Interviewer: The target is an LA2681-like HEPN domain-containing protein from Psychrobacter.

Target sequence: MEINECEGKFWNSDSFHYYLESEDTWDVDKYWDLEYSLIKLSKYLNDKNMIEKNLARNIYYLGNSINNLVYAHRSSTVAWTWKFDTYRYSEDDIDYCIDRFNHLMRVLWQAGSYNHEESINFFRENPLFKDI

Starting nanobody, numbered sequentially like the target: QVKLQESGGGLVQPGGSLRLSCASSVPISIFNMMGWYRQAPGKQRELVAGIFQLGITGYADSVKGRFTISRDDAKNTVFLQMNSLTTEDTAVYYCNASLITRGTKYRYWGQGTQVTVSS

Folding the sequences together gives this model.
Amino acid sequence: MEINECEGKFWNSDSFHYYLESEDTWDVDKYWDLEYSLIKLSKYLNDKNMIEKNLARNIYYLGNSINNLVYAHRSSTVAWTWKFDTYRYSEDDIDYCIDRFNHLMRVLWQAGSYNHEESINFFRENPLFKDI
Amino acid sequence: QVKLQESGGGLVQPGGSLRLSCASSVPISIFNMMGWYRQAPGKQRELVAGIFQLGITGYADSVKGRFTISRDDAKNTVFLQMNSLTTEDTAVYYCNASLITRGTKYRYWGQGTQVTVSS
């Protein structure tokens, strides 16, 4: 069971979400680490038709919080934007990560989706991916 | 205008406890996150504890298990209970809140309260 490990990747001080909130920075390496944890969570949930309410709350809030920040960053009113490493990544690379994140958040709710061929190819693009 | 006022800092011996309070001039239910940052001399400000919506909390590894963040919406106040303090916890502690509204993010800071842990 990897639920405690997943919670650490959502909220701990070295997590993507915590760093985005605390430092206003989209850290791509921390993003991939979060995504990898979500892939492991999707494997855990793959054969389940029920989910514990606390876990569902955590998944909901993670998605909601990150998408609110995405909206704020993309707004035509440029009062706040996040920082990122422009030497390593473009805006398009970040946008692709956002697309991946939202896809994976949907996958978590769909029992049986983990074993789909498209999902396996999707997972392999994560640089941390190993056989799961 | 959003104003945040910290209180409860002071001098304490190692192993001691302090409770910080942060009073908000507006209902705290509107904020996406309220939290405590700290800054020791010559160091970058770091988020120590955050309380998010739905009762979700996050902590820096250095304080996890010793510090507890909580909120009282009726009092518009966020608290940081700090137990088992060490000299490494000496810093100015700042209350912070973030609000996402009208397509952007606002961040509000208190003035800071000094916490000094020394024998």

Designer: All the structures and outcomes here are computed predictions, not measurements.

Interviewer: What does K105W+R107Y do in the nanobody's CDR3?

Designer: It is predicted to destabilize the complex greatly, and no reliable pose emerges. In the parent, K105 forms salt bridges with target E21 and D24, and R107 with D24. Aromatic rings cannot replace those charges, a likely cause, though the two mutations can't be judged separately.

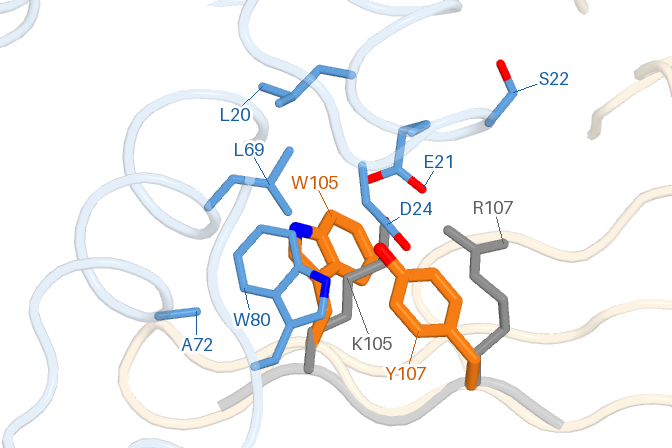
K105W+R107Y laid onto the parent's pose near target E21, D24 and W80, with old side chains gray, new ones orange and target residues blue. Only one of the repeated predictions is pictured each time, with dashes for its possible hydrogen bonds; some don't hold up in repeat predictions, and the text doesn't count them.

Interviewer: And I56W, in CDR2?

Designer: The score is essentially unchanged. I56 lies against target W11 and Y61, while tryptophan keeps W11 and trades Y61 for E7. Gains and losses nearby seem to cancel, and the parent stays.

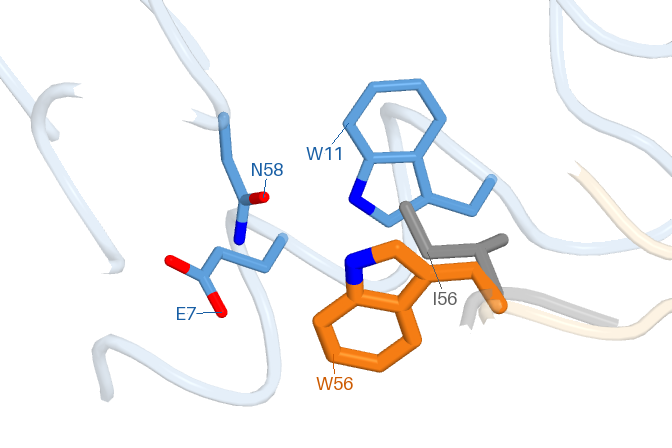
I56W beside target E7, W11 and N58, with the parent laid onto the new pose.

Interviewer: What about S98Y, in CDR3?

Designer: It is far inferior by the score, and its placement is uncertain. The small serine hydrogen-bonds to target E21, and a tyrosine ring probably cannot fit the same space.

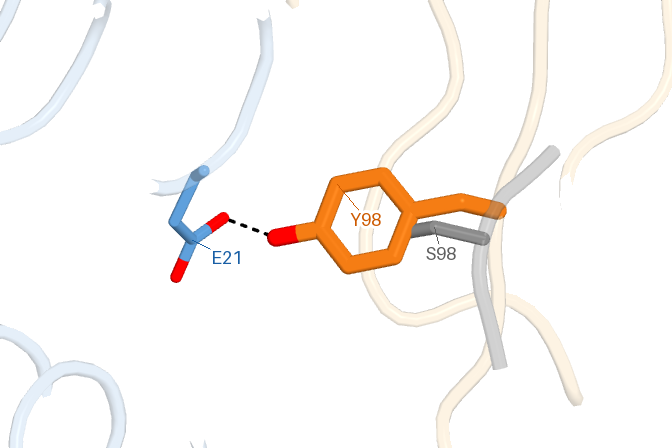
S98Y next to target E21.

Interviewer: How does T104L fare in that loop?

Designer: The modelled interaction gets weaker, without a dependable pose. T104 hydrogen-bonds to the backbone of target W80, so losing its hydroxyl may be the cost.

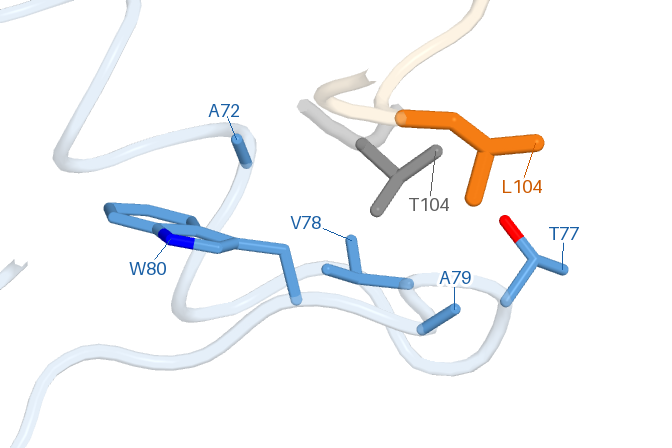
T104L near target A79 and W80.

Interviewer: And G103S, next door?

Designer: A large destabilization is predicted, with no settled pose. G103 only grazes target Y71, A72 and S75, so its contacts explain little. The loop may need a backbone shape that glycine adopts most easily.

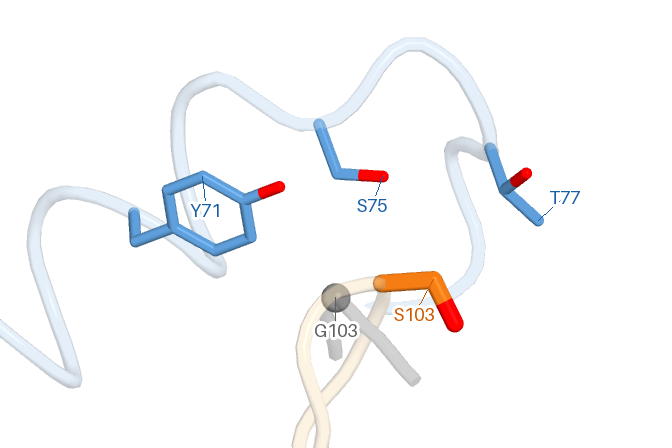
G103S near target Y71, S75 and T77.

Interviewer: What comes of I28V+M33A, in CDR1?

Designer: That variant is superior by the score and becomes the parent. Position 28 has no consistent target contact either way. M33 merely brushes target E21, whereas alanine nestles against it, and the binder's A49 and G50 gain backbone hydrogen bonds to target Y18. A smaller residue may allow a closer fit, but neither mutation can take sole credit.

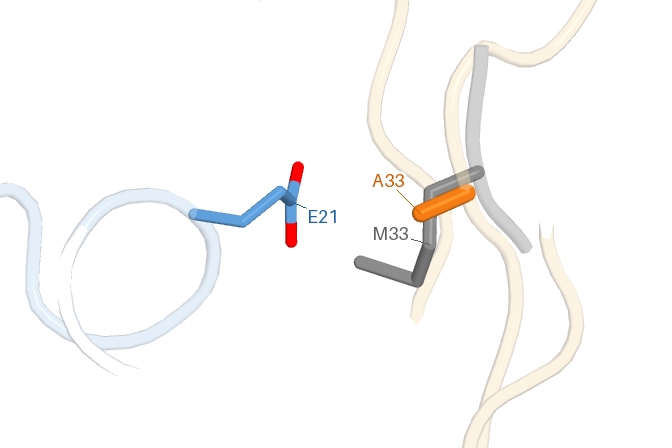
M33A beside target E21.

Interviewer: What does Y59W do in CDR2?

Designer: It is predicted to stabilize the complex, so it is carried forward. Position 59 keeps its backbone-to-backbone hydrogen bond with target S13 and adds another from its backbone to that residue, while binder A49 loses its bond to target Y18. The larger ring's role is unclear and may be indirect.

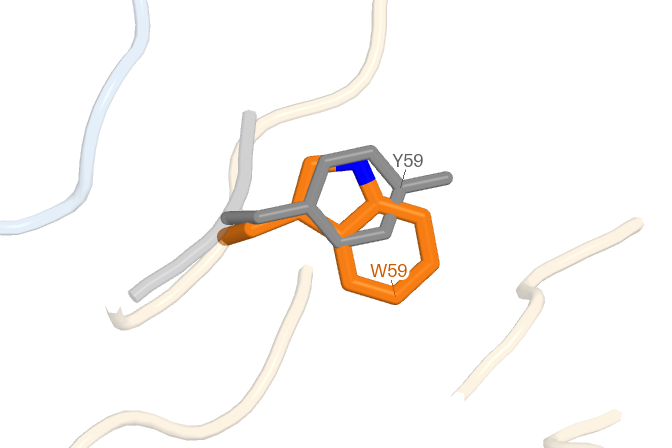
Y59W, with no target residue close enough to be drawn.

Interviewer: And F52M, also in CDR2?

Designer: The modelled interaction gets much weaker. F52 sits against target H17, Y18 and Y61, and methionine keeps the first two but swaps Y61 for W11. Binder R107 also loses a salt bridge with target E21. A flat, rigid ring probably suits this aromatic cluster better than a flexible chain.

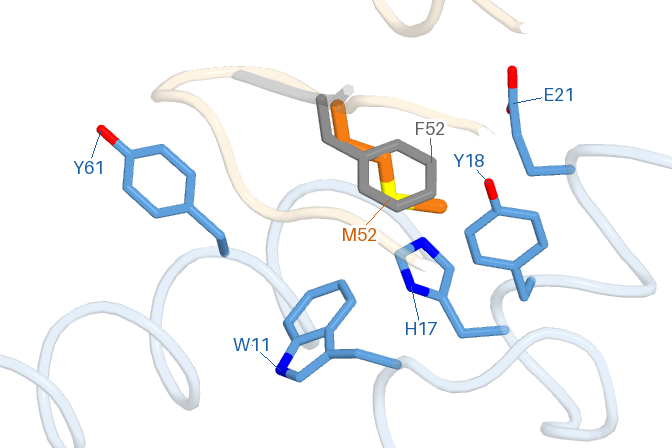
F52M among target W11, H17, Y18 and Y61.

Interviewer: What about L54K?

Designer: It is inferior by the score. Leucine touches target R57, Y60 and Y61, but lysine retains only Y61, which binder F52 and Q53 no longer reach. A positive charge probably sits poorly beside that arginine and those rings.

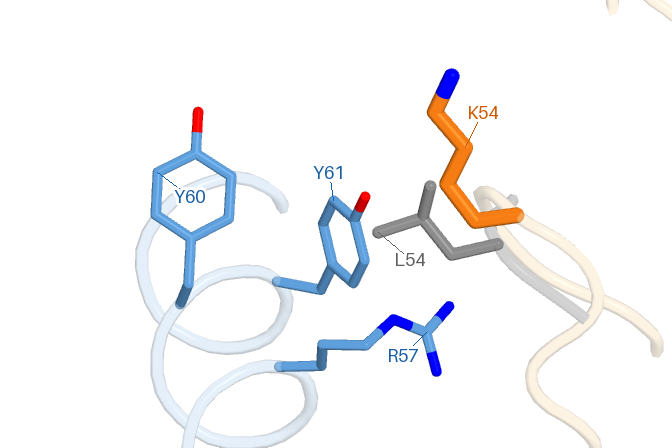
L54K near target R57, Y60 and Y61.

Interviewer: How does I56E compare with the parent?

Designer: It is predicted to destabilize the complex severely. Glutamate still touches target W11 and gains a salt bridge with R57, but gives up Y61, and binder L54 loses target R57 and Y60. Since tryptophan is tolerated here, the trouble may be a charge on a hydrophobic patch, even with a partner available.

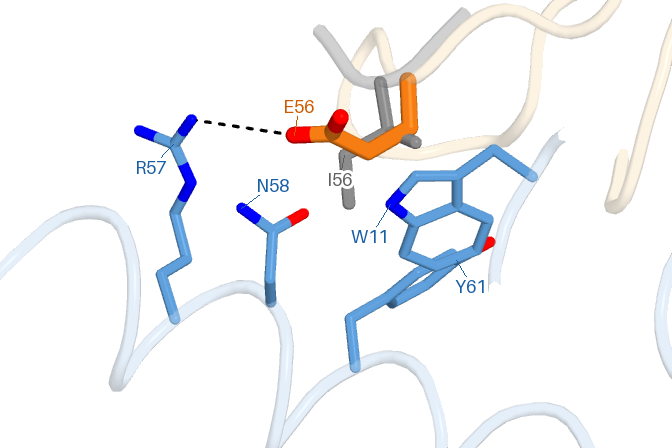
I56E among target W11, R57 and Y61.

Interviewer: And F52V+I56V together?

Designer: The variant scores as far inferior, with no trustworthy pose. The original residues together cover target W11, H17, Y18 and Y61. Two valines may leave that surface underfilled, though their shares of the loss are unknown.

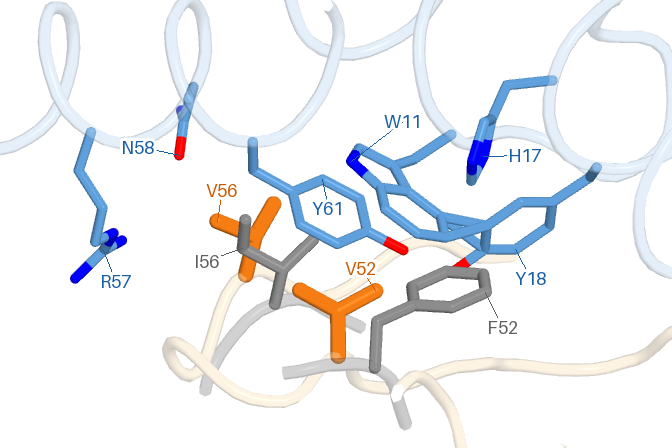
F52V+I56V near target W11, H17, Y18 and Y61.

Interviewer: What happens with G50V, in CDR2?

Designer: The modelled interaction weakens. The glycine's backbone hydrogen-bonds to target Y18, while valine makes no lasting contact. Binder F52 also loses Y18, and binder A33 loses target E21, suggesting that the added bulk holds the surfaces apart.

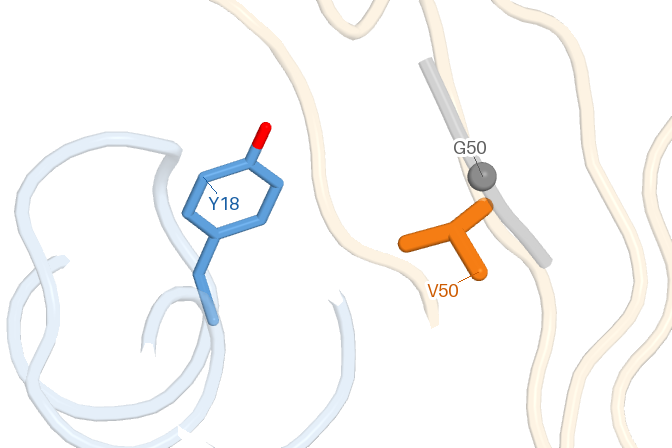
G50V beside target Y18.

Interviewer: Back in CDR3, what does G103F do?

Designer: It is predicted to be strongly destabilizing, and its pose is unresolved. In the current parent, G103 makes a backbone hydrogen bond to target S75. As with serine, a side chain may disturb the loop's shape.

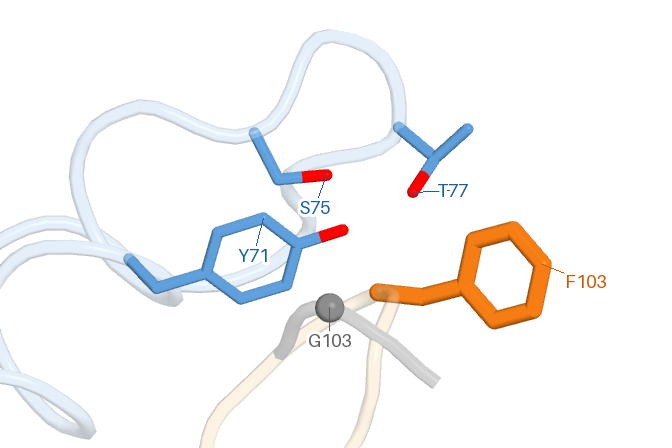
G103F laid onto the parent's pose near target Y71, S75 and T77.

Interviewer: And G103L?

Designer: It too is far inferior by the score. Leucine keeps the bond to target S75, packs against it and adds a backbone bond to T77. However, binder T104 and Y37 lose their hydrogen bonds to the backbones of target W80 and S22, respectively. Small, aromatic and aliphatic replacements all fare badly, which points to a need for glycine itself.

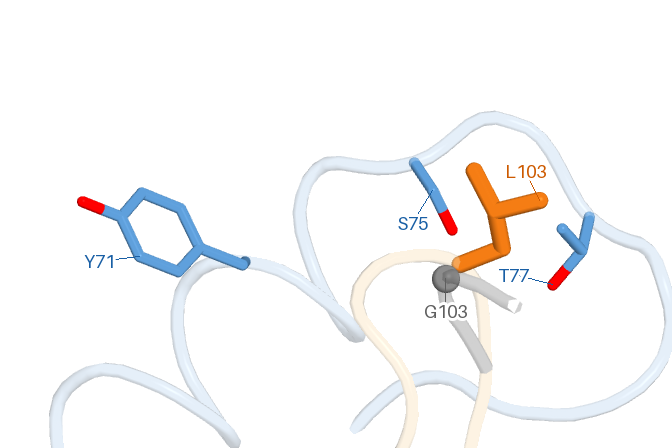
G103L near target Y71, S75 and T77.

Interviewer: What about I56W+R107N?

Designer: The modelled interaction is much weaker, and no convincing pose appears. Parent I56 touches target W11 and Y61, and R107 bridges to both E21 and D24. I56W alone is neutral in the starting nanobody, so the lost arginine is the likelier cause, though it isn't tested by itself.

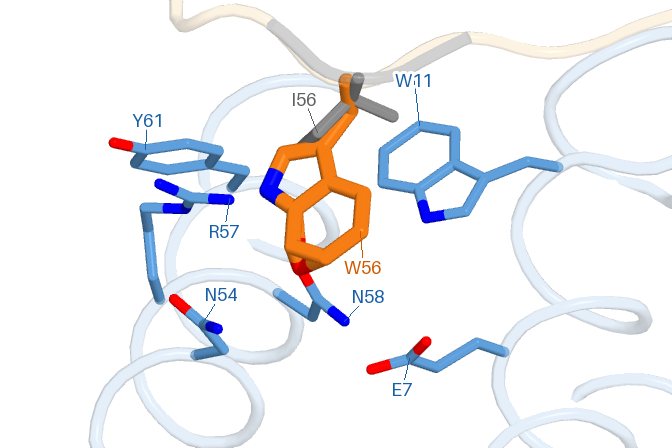
I56W near target W11, R57 and Y61.

Interviewer: How does N32R do in CDR1?

Designer: It is predicted to stabilize the complex and joins the parent. Asparagine only skims target E21, Y61 and S65. Arginine forms a salt bridge with E21, hydrogen-bonds to the side chain and backbone of S65, and lies against L69, while its own backbone bonds to Y61. Binder I100 also gains target A72. Length and positive charge together seem to put a little-used position to work.

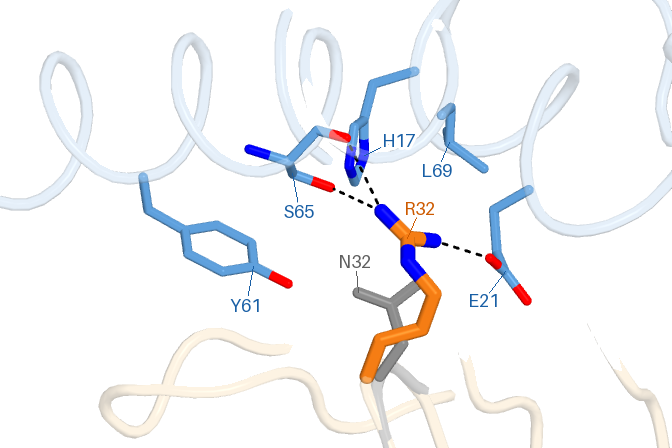
N32R among target E21, Y61, S65 and L69.

Interviewer: And R102P, in CDR3?

Designer: By the score, it is greatly inferior. R102 has no regular target contact, and proline hardly reaches target Y71. Yet binder L54, D61 and I100 lose target Y60, N12 and A72, respectively. Proline's constrained backbone may reshape the loop and shift the whole nanobody.

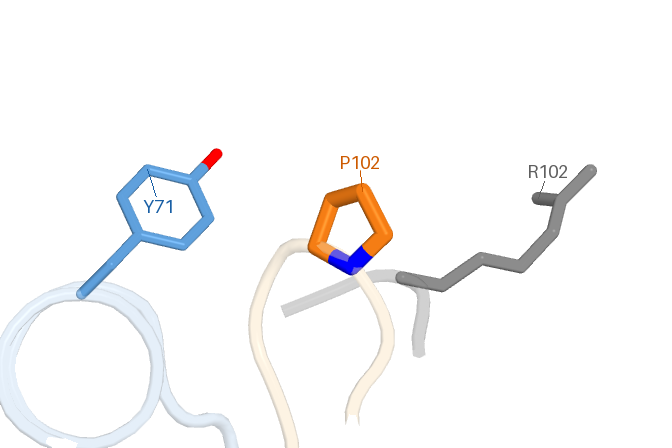
R102P near target Y71.

Interviewer: Which design is best overall?

Designer: The one carrying I28V+N32R+M33A+Y59W. It is far superior to the start by the score, although its predicted interface is only moderately confident.

Its sequence: QVKLQESGGGLVQPGGSLRLSCASSVPVSIFRAMGWYRQAPGKQRELVAGIFQLGITGWADSVKGRFTISRDDAKNTVFLQMNSLTTEDTAVYYCNASLITRGTKYRYWGQGTQVTVSS

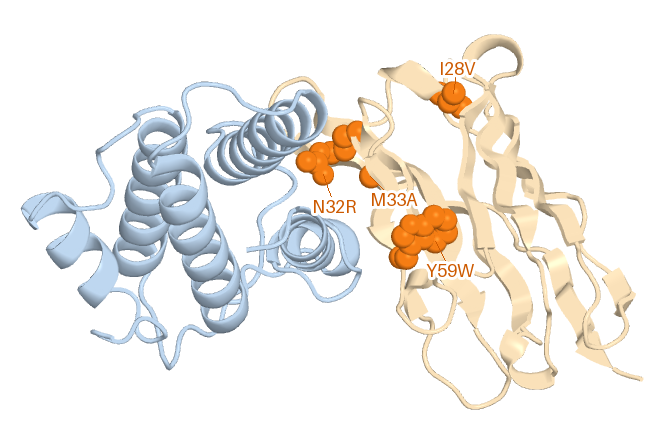
The final complex, with the target pale blue, the nanobody pale orange and side chains that differ from the start as orange spheres.

Interviewer: What does this target want from a binder?

Designer: The predictions favor long, positive side chains at binder positions 32, 105 and 107, facing target E21 and, for the latter two, D24. Small hydroxyl residues suit 98 and 104, bonding to target E21 and the W80 backbone.

For the target's patch of W11, H17, Y18, Y60 and Y61, they favor an aromatic ring at binder position 52 and sizeable hydrophobic residues at 54 and 56. Tryptophan is preferred at 59, whose backbone pairs with target S13, and the best design has a small alanine at 33.

They favor keeping binder G50 and G103, and avoiding charges at 54 and 56, bulk at 98 and proline at 102. A new salt bridge or hydrogen bond is not enough if the surrounding fit suffers.